How can a small protein grip a surface that mixes exposed hydrocarbon, charged side chains and open backbone groups? It has to cover the greasy parts while giving the polar ones partners that make up for the water they lose. That is the problem posed by this site on a DUF4440 domain-containing protein from Gammaproteobacteria, where a helix runs beside a strand and nearby loops.

The target sequence is MKQTKAVVLALVAAAFASAPASADDRQSLVQIITAIEAGWESGDGSPFLNHFLDFPGARYIESGGQNEGLDDLVTHHVEPEKDALEYLKLDISKIETHIEGDFAWAITDVRVQAKIRDGGREIDRAGYGTWLFRRLDGQWKVIHTHSSSRAPRKSNPDHTHKH

The starting design, an 82-residue minibinder that faces the site with three strands, is MSEEEYDKIFEEFLKKLREKVKEKGGKVSREEVAKAIEETYKEVFEGTKVRSFFYYISKDNRSIRLVLFDENADYKKYRFKL

Co-folded model of the target and the binder:
């Protein structure tokens, strides 16, 4: 009995996409983002070196600023913050993952709370992040990040908002 | 898995983890904290819907990030101190 099984399988590919591998992929993306969150908050560049793909032309964008290349991100942004800030609390939450073959992206909420050392300015900002990933040699790597933030809305008990 | 189910499991995990660390006395090494986490995971999560986990121990060994995953890669993240 001969059938055009390749054509039938292509038509039913979505029905077979419930394999455990997609759950493992989603876990990997969440783990990477969480490792970066923790590393950044600690001024520890090693999660970045482990999980980011280092390639010519890589850019990481934040509220109109950027770092060009992984070394620039780690040595001129992440690691110096340990010495510049009294504290940094970075919360990356509501991680929504989307996976299409060897490409993936995630959308996240972001909250940044920090204080510059020696009586400096306090920072409290909220926003969103976008993460792009590629799977290479069986491992997911971050290829791009873009985030933006602004001051979170404040509730003032002396002012009433109409519903 | 619901947030309430995750939280109940996490509360039991945290309680047992703190007991293990306290039994080791004052200072515990990074390796001892990691071992305690792994042991506590086996004791607490094996009968639950949790199927895997991830953790990060800060460089000063004082704060921990934990992520719990169920079979569908639904998850909940925790931040805590020992």
């Amino acid at each position: 009995m001969k059938q055009t099984k390749a054509v039938v399988l292509a038509l039913v590919a979505a029905a077979f996409a419930s394999a455990p591998a997609s759950a493992d992929d989603r876990q990997s993306l969440v783990q990477i983002i969480t490792a970066i969150e923790a590393g950044w908050e600690s001024g520890d560049g090693s999660p970045f070196l482990n999980h980011f793909l280092d390639f010519p032309g890589a850019r990481y964008i934040e509220s109109g600023g950027q770092n060009e290349g992984l070394d620039d991100l780690v040595t001129h942004h992440v690691e110096p913050e340990k010495d510049a800030l009294e504290y940094l609390k970075l919360d990356i939450s509501k991680i929504e993952t989307h996976i299409e073959g060897d490409f993936a992206w995630a959308i996240t909420d972001v909250r940044v709370q920090a204080k510059i050392r020696d009586g400096g300015r306090e920072i409290d900002r909220a926003g969103y992040g976008t993460w792009l990933f590629r799977r290479l040699d069986g491992q997911w790597k971050v290829i791009h990040t873009h985030s933006s933030s602004r001051a979170p809305r404040k509730s003032n008990p002396d002012h009433t908002h109409k519903h | 898995m619901s947030e309430e189910e995750y939280d109940k499991i996490f509360e039991e995990f945290l309680k047992k983890l703190r007991e293990k660390v306290k039994e080791k006395g004052g200072k515990v090494s990074r390796e001892e904290v990691a071992k305690a986490i792994e042991e506590t995971y086996k004791e607490v999560f094996e009968g639950t819907k949790v199927r895997s986990f991830f953790y990060y121990i800060s460089k000063d060994n004082r704060s921990i990030r934990l992520v719990l995953f169920d079979e569908n890669a639904d998850y909940k993240k925790y931040r805590f101190k020992l």

All structures here are computed, and every binding outcome is judged from those models rather than measured. Each mutation is made in the binder and compared with the working design, the best one so far.

Is the p.Phe54Ile variant predicted to be a stronger binder? No, it is predicted to be weaker. Phe54, on the binder's first strand, lies across the target helix at Gln31, Thr34 and Ala35, whereas isoleucine reaches only Gln31. The binder moves, and its Tyr56 takes over Thr34 and Ala35 but loses a hydrogen bond to the target's Asp44. Salt bridges to the target's Asp44 and Asp91 also break. The broad ring probably helps seat the whole sheet.

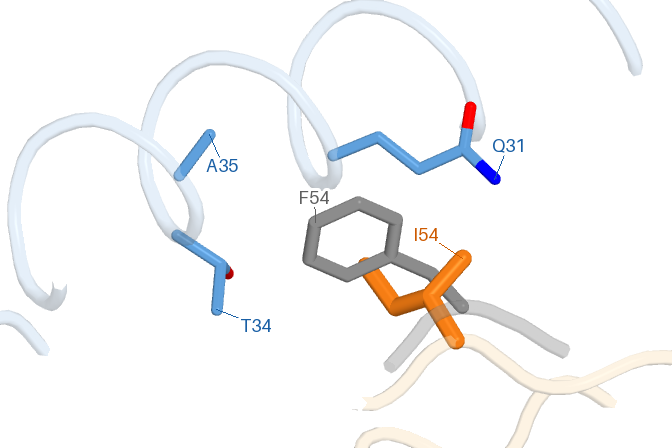
The p.Phe54Ile mutation beside target Gln31, Thr34 and Ala35, with the old side chain gray, the new one orange and target residues blue. Here and below, any dashes link polar atoms that lie close in one sampled model; the text follows the consensus of the predictions, so the two can differ.

Is p.Phe69Trp likely to strengthen binding? No, it probably weakens it greatly. Phe69, on the second strand, rests against the target's Gln27, Val30 and Gln31. With tryptophan, no reliable bound arrangement emerges, which suggests that the larger ring does not fit this stretch of helix.

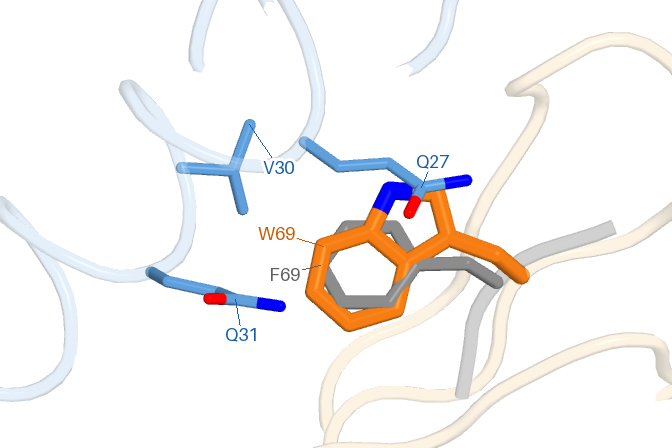
The p.Phe69Trp mutation beside target Gln27, Val30 and Gln31.

Does p.Val67His weaken or strengthen predicted binding? It weakens it sharply. Val67, also on the second strand, sits against the target's Thr34, and the histidine design cannot be placed with confidence. A bulkier, polar ring may be hard to accommodate where a compact hydrocarbon meets the helix.

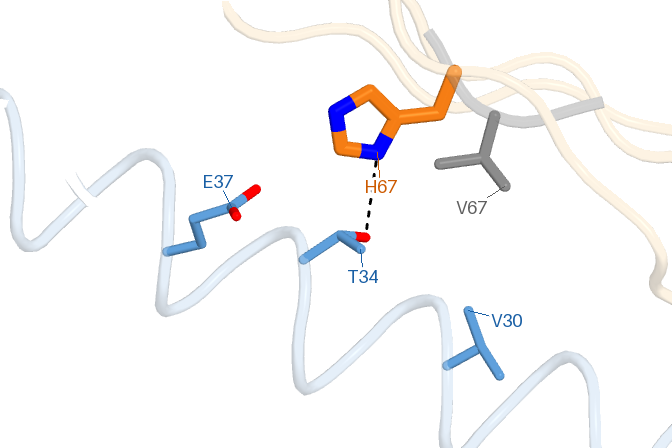
The p.Val67His mutation near target Val30, Thr34 and Glu37.

Following p.Lys77Thr, how does the binder compare with the working design? It is predicted to bind worse. From the third strand, Lys77 runs along the target's Thr34, forms a salt bridge with Glu37 and donates a hydrogen bond to the Ile92 backbone. Threonine only grazes Thr34. The binder's Arg79 picks up Glu37, but apparently cannot make up for lysine's reach and charge.

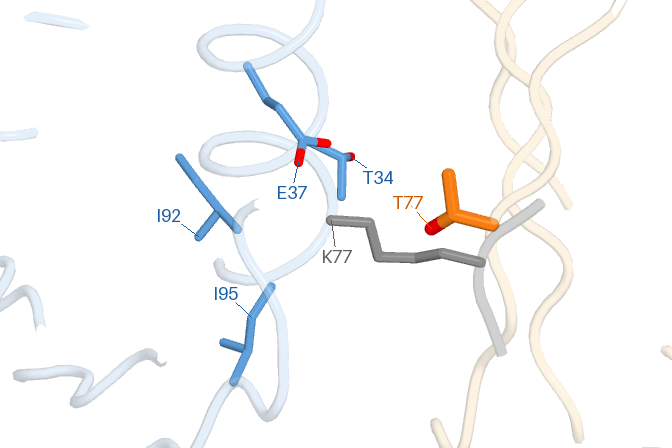
The p.Lys77Thr mutation near target Thr34, Glu37 and Ile92.

Would you rate p.Arg79Lys as positive, negative or null for predicted affinity? Null, most likely. Arg79, further along that strand, pairs with the target's Glu41 and Asp91, hydrogen-bonds to the Leu90 backbone and lies against the like-charged Lys89. Lysine keeps only the Glu41 bridge, but the binder resettles and its Arg65 takes up the Leu90 bond. That handover, and relief from repulsion, may offset the losses. Arginine stays.

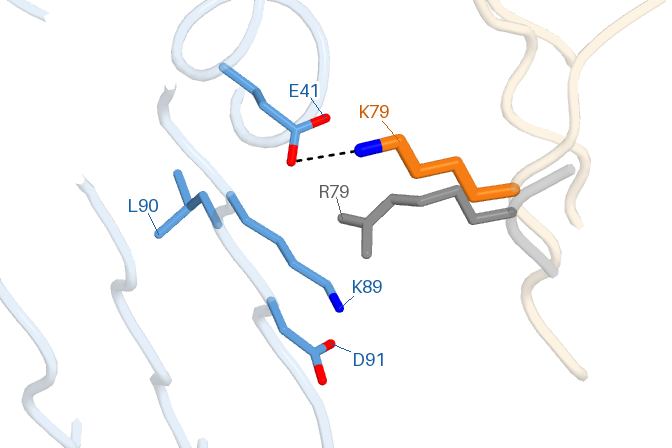
The p.Arg79Lys mutation near target Glu41, Lys89, Leu90 and Asp91.

Is the p.Tyr75Leu variant expected to keep, gain or lose binding? It is likely to lose a great deal. Tyr75, on the third strand, covers the target's Val30 and Ile95 and hydrogen-bonds to the Ile95 backbone. Leucine gives no dependable model of the complex. It is hydrophobic, but lacks the ring and hydroxyl that seem to tie the target's helix and loop to the binder.

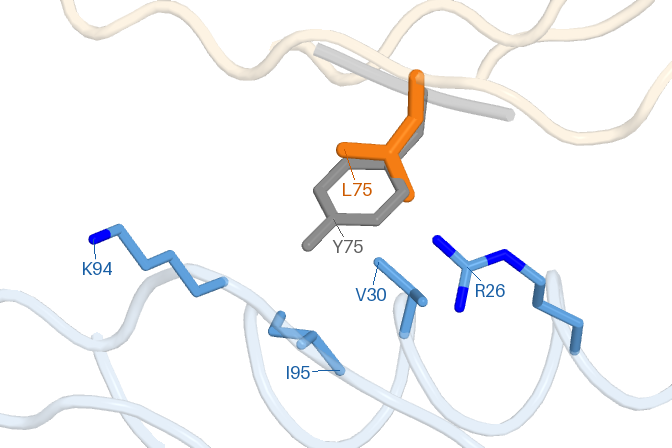
The p.Tyr75Leu mutation near target Val30 and Ile95.

Is the p.Lys77Leu variant predicted to bind more strongly? No, far more weakly. Its position on the target becomes uncertain. Leucine might imitate lysine's hydrocarbon stem against the target's Thr34, but it offers nothing to Glu37 or the Ile92 backbone.

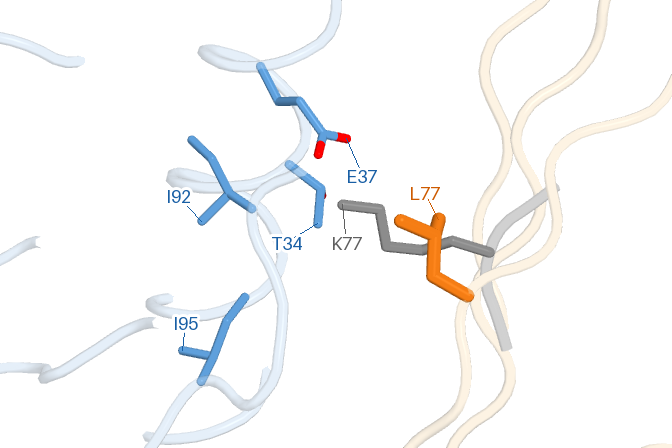
The p.Lys77Leu mutation near target Thr34, Glu37 and Ile92.

Is p.Tyr75Ile likely to improve binding? No, it probably weakens it. Isoleucine still meets the target's Val30, but loses both the packing and the hydrogen bond at Ile95. The binder slides, and its Phe54 leaves the target's Thr34 and Ala35 for Gln27. Neither aliphatic residue replaces tyrosine, though the contacts do not explain why leucine fares worse.

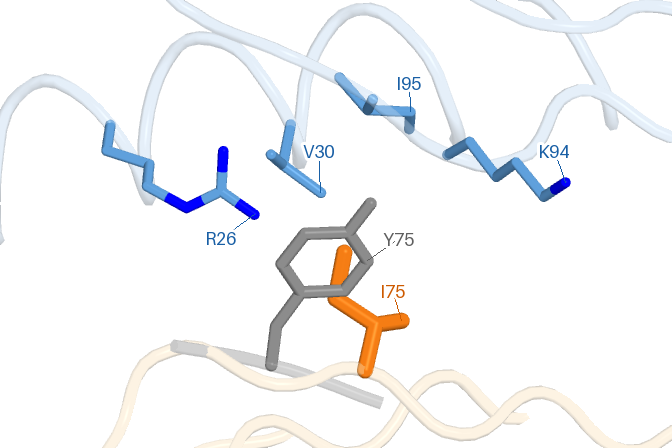
The p.Tyr75Ile mutation near target Val30 and Ile95.

Does p.Lys77Ile weaken or strengthen the modelled interaction? It weakens it severely. No trustworthy complex results. Like threonine and leucine, isoleucine has no charged tip for the target's Glu37 and the Ile92 backbone. The two hydrocarbons may cost more than threonine because they crowd these polar groups without satisfying them.

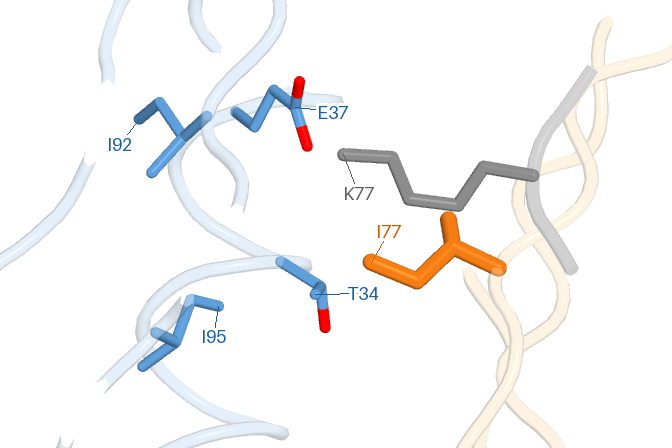
The p.Lys77Ile mutation near target Thr34, Glu37 and Ile92.

After p.Asn72Glu, how does the binder compare with the working design? It is predicted to bind comparably. Asn72, in the loop between the second and third strands, makes a backbone hydrogen bond to the target's Arg26. Glutamate just brushes Ala23 and Arg26, with no salt bridge despite the opposite charge nearby. Asparagine is retained.

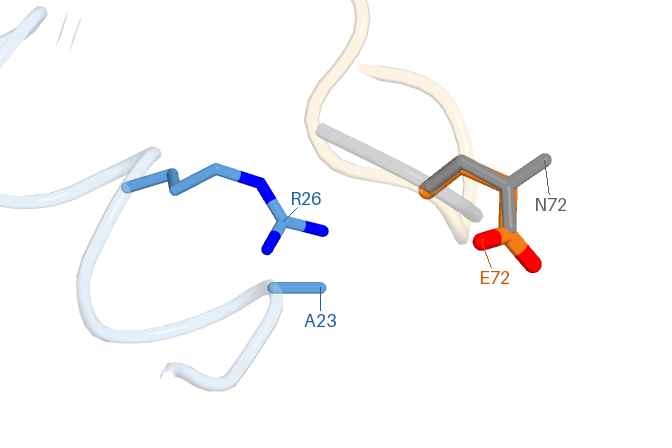
The p.Asn72Glu mutation near target Ala23 and Arg26.

Is p.Phe45Ser positive, negative or null for predicted affinity? Positive, most likely. Position 45 lies in the binder's second helix, and neither side chain makes lasting contact with the target, so the contacts do not explain the gain. An effect on the binder's own fold is possible. Ser45 joins the working design.

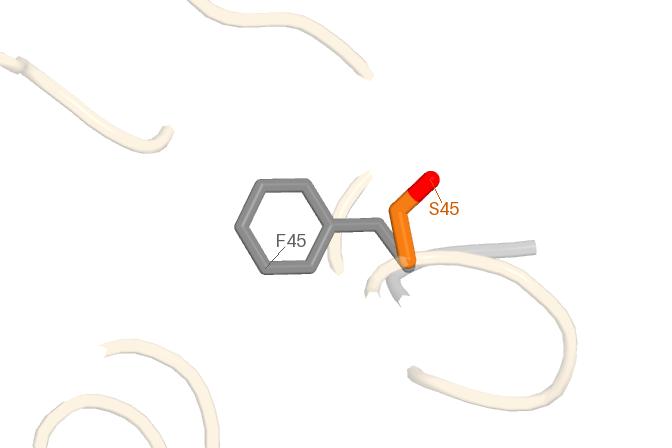
The p.Phe45Ser mutation, with no target residue close enough to draw.

Should the p.Lys59Pro variant keep, gain or lose binding? It is expected to gain. Lys59, in the loop after the first strand, touches the target's Asp44 and forms a salt bridge with it. Proline gives up the bridge but keeps the contact, and the binder's Tyr56 now also meets the target's Gly39. A stiffer loop may be worth more than an exposed ion pair. Pro59 is carried forward with Ser45.

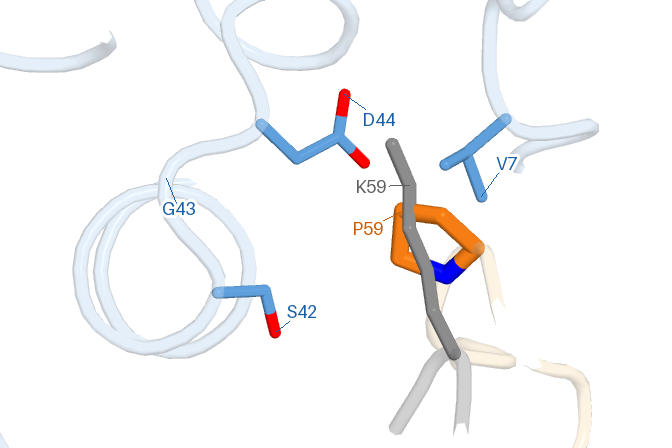
The p.Lys59Pro mutation near target Ser42, Gly43 and Asp44.

Is the p.Ala73Asp variant a stronger binder in the models? No, it binds about as well. Ala73, on the third strand, touches the target's Ala23 and Gln27 in the working design. Aspartate keeps Ala23 and gains a salt bridge with Arg26, while the Gln27 contact and the bond from binder Asn72 to Arg26 disappear. The exchange seems to balance, and alanine stays.

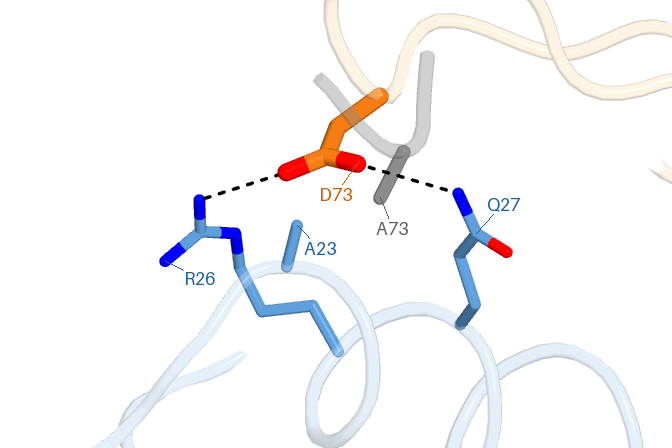
The p.Ala73Asp mutation near target Ala23, Arg26 and Gln27.

Is p.Asn72Thr likely to strengthen binding? No, it is probably neutral. The backbone hydrogen bond to the target's Arg26 goes, and threonine only skims Ala23. Together with the glutamate design, this suggests that the loop position contributes little. The mutation is not kept.

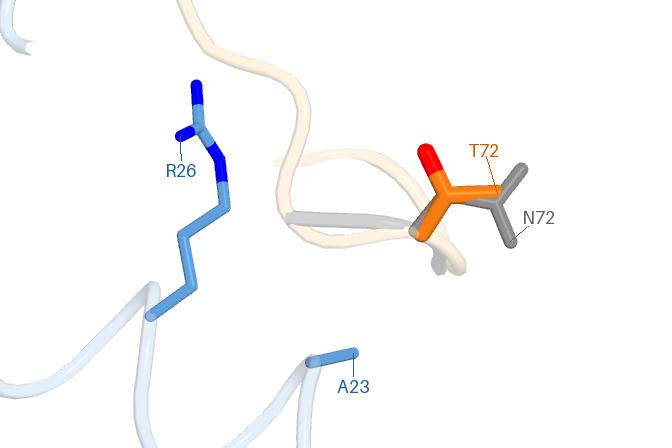
The p.Asn72Thr mutation near target Ala23 and Arg26.

Does p.Phe54Leu weaken or strengthen predicted binding? It weakens it markedly. Without the ring over the target's Gln31, Thr34 and Ala35, the binder finds no convincing placement. Both leucine and isoleucine fall short, so the flat aromatic face seems to matter beyond hydrophobicity alone.

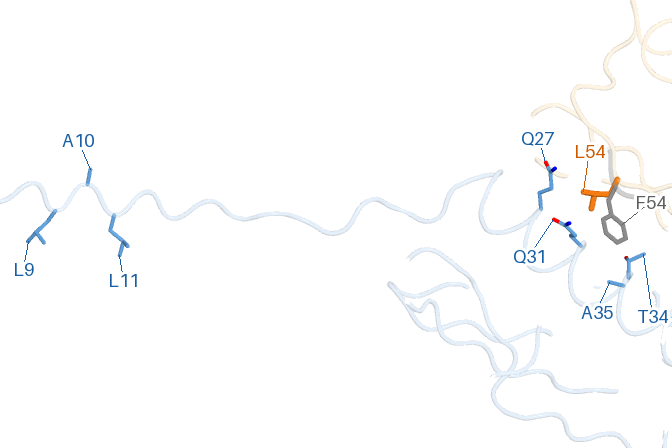
The p.Phe54Leu mutation, drawn with target residues including Gln31, Thr34 and Ala35.

With Ser45 and Pro59 present, how does p.Lys77Thr compare with the working design? It is predicted to bind worse. Threonine again forfeits the links to the target's Glu37 and Ile92. The binder changes position, its Phe54 leaves the target's Thr34, and its Tyr75 loses the bond to Ile95. New contacts from binder Tyr56 to the target's Ser42 and Asp44 evidently do not compensate.

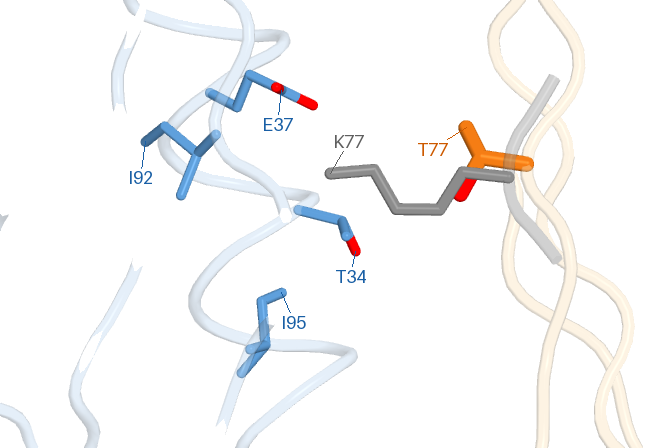
The p.Lys77Thr mutation near target Thr34, Glu37, Ile92 and Ile95.

Would you call p.Phe53Tyr positive, negative or null for computed affinity? Null, most likely. Phe53, on the first strand, hardly reaches the target's Gln31, and tyrosine finds no consistent partner. Adjacent strand residues point opposite ways, so the added hydroxyl probably faces away from the surface Phe54 presents. Phenylalanine remains.

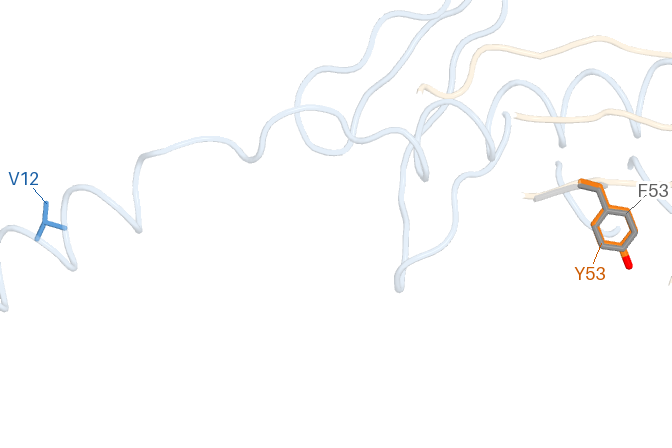
The p.Phe53Tyr mutation, with target Val12 drawn.

Is the p.Arg65Phe variant expected to keep, gain or lose binding? It is likely to lose some. Arg65, on the second strand, lies along the target's Thr34, Glu37 and Ala38 and forms salt bridges with Glu37 and Glu41. Phenylalanine touches Ala38 and Glu41 but cannot pair with either acid. As the binder adjusts, its Lys77 gains a bridge to the target's Asp91 and its Tyr75 loses the Ile95 bond. This acidic patch appears to prefer a positive charge.

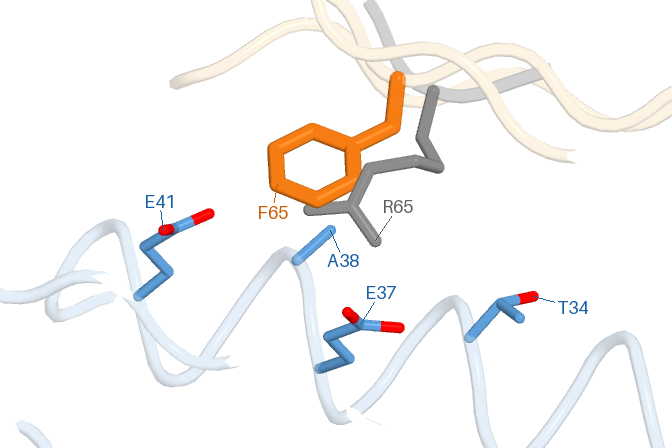
The p.Arg65Phe mutation near target Thr34, Glu37, Ala38 and Glu41.

The best design overall is p.Phe45Ser/p.Lys59Pro, which is predicted to bind far better than the starting design and has a confidently modelled interface.

Its sequence is MSEEEYDKIFEEFLKKLREKVKEKGGKVSREEVAKAIEETYKEVSEGTKVRSFFYYISPDNRSIRLVLFDENADYKKYRFKL

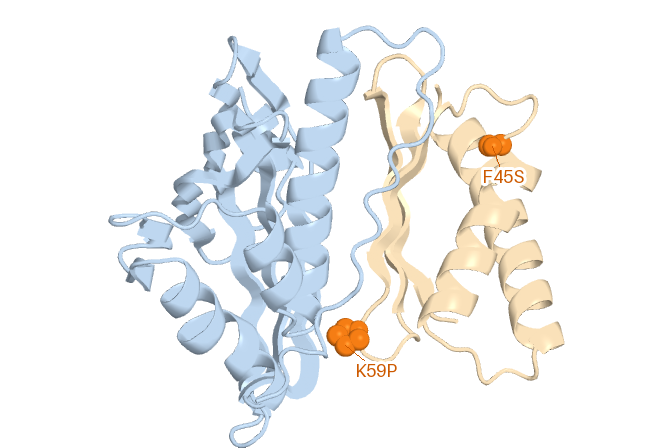
The final complex, with the target pale blue, the binder pale orange and the side chains changed from the start as orange spheres.

For this target, the predictions favor a sheet that covers the helix with closely fitted side chains: phenylalanine at binder positions 54 and 69, a compact valine at 67, and tyrosine at 75 to reach the target's Ile95 backbone. Beside these, they favor long, positive side chains: Arg65 and Lys77 for the acidic patch at the target's Glu37 and Glu41, with arginine or lysine at 79. The binder's Ser52 and Tyr56 add hydrogen bonds to the target's Gln27 and Asp44, though neither is tested by mutation.

The predicted gains come from serine at 45, away from the interface, and proline in the loop at 59, while positions 53, 72 and 73 tolerate the changes tried. The models argue against aliphatic replacements for the rings at 54 and 75, larger side chains at 67 and 69, and removing the positive charge at 65 or 77.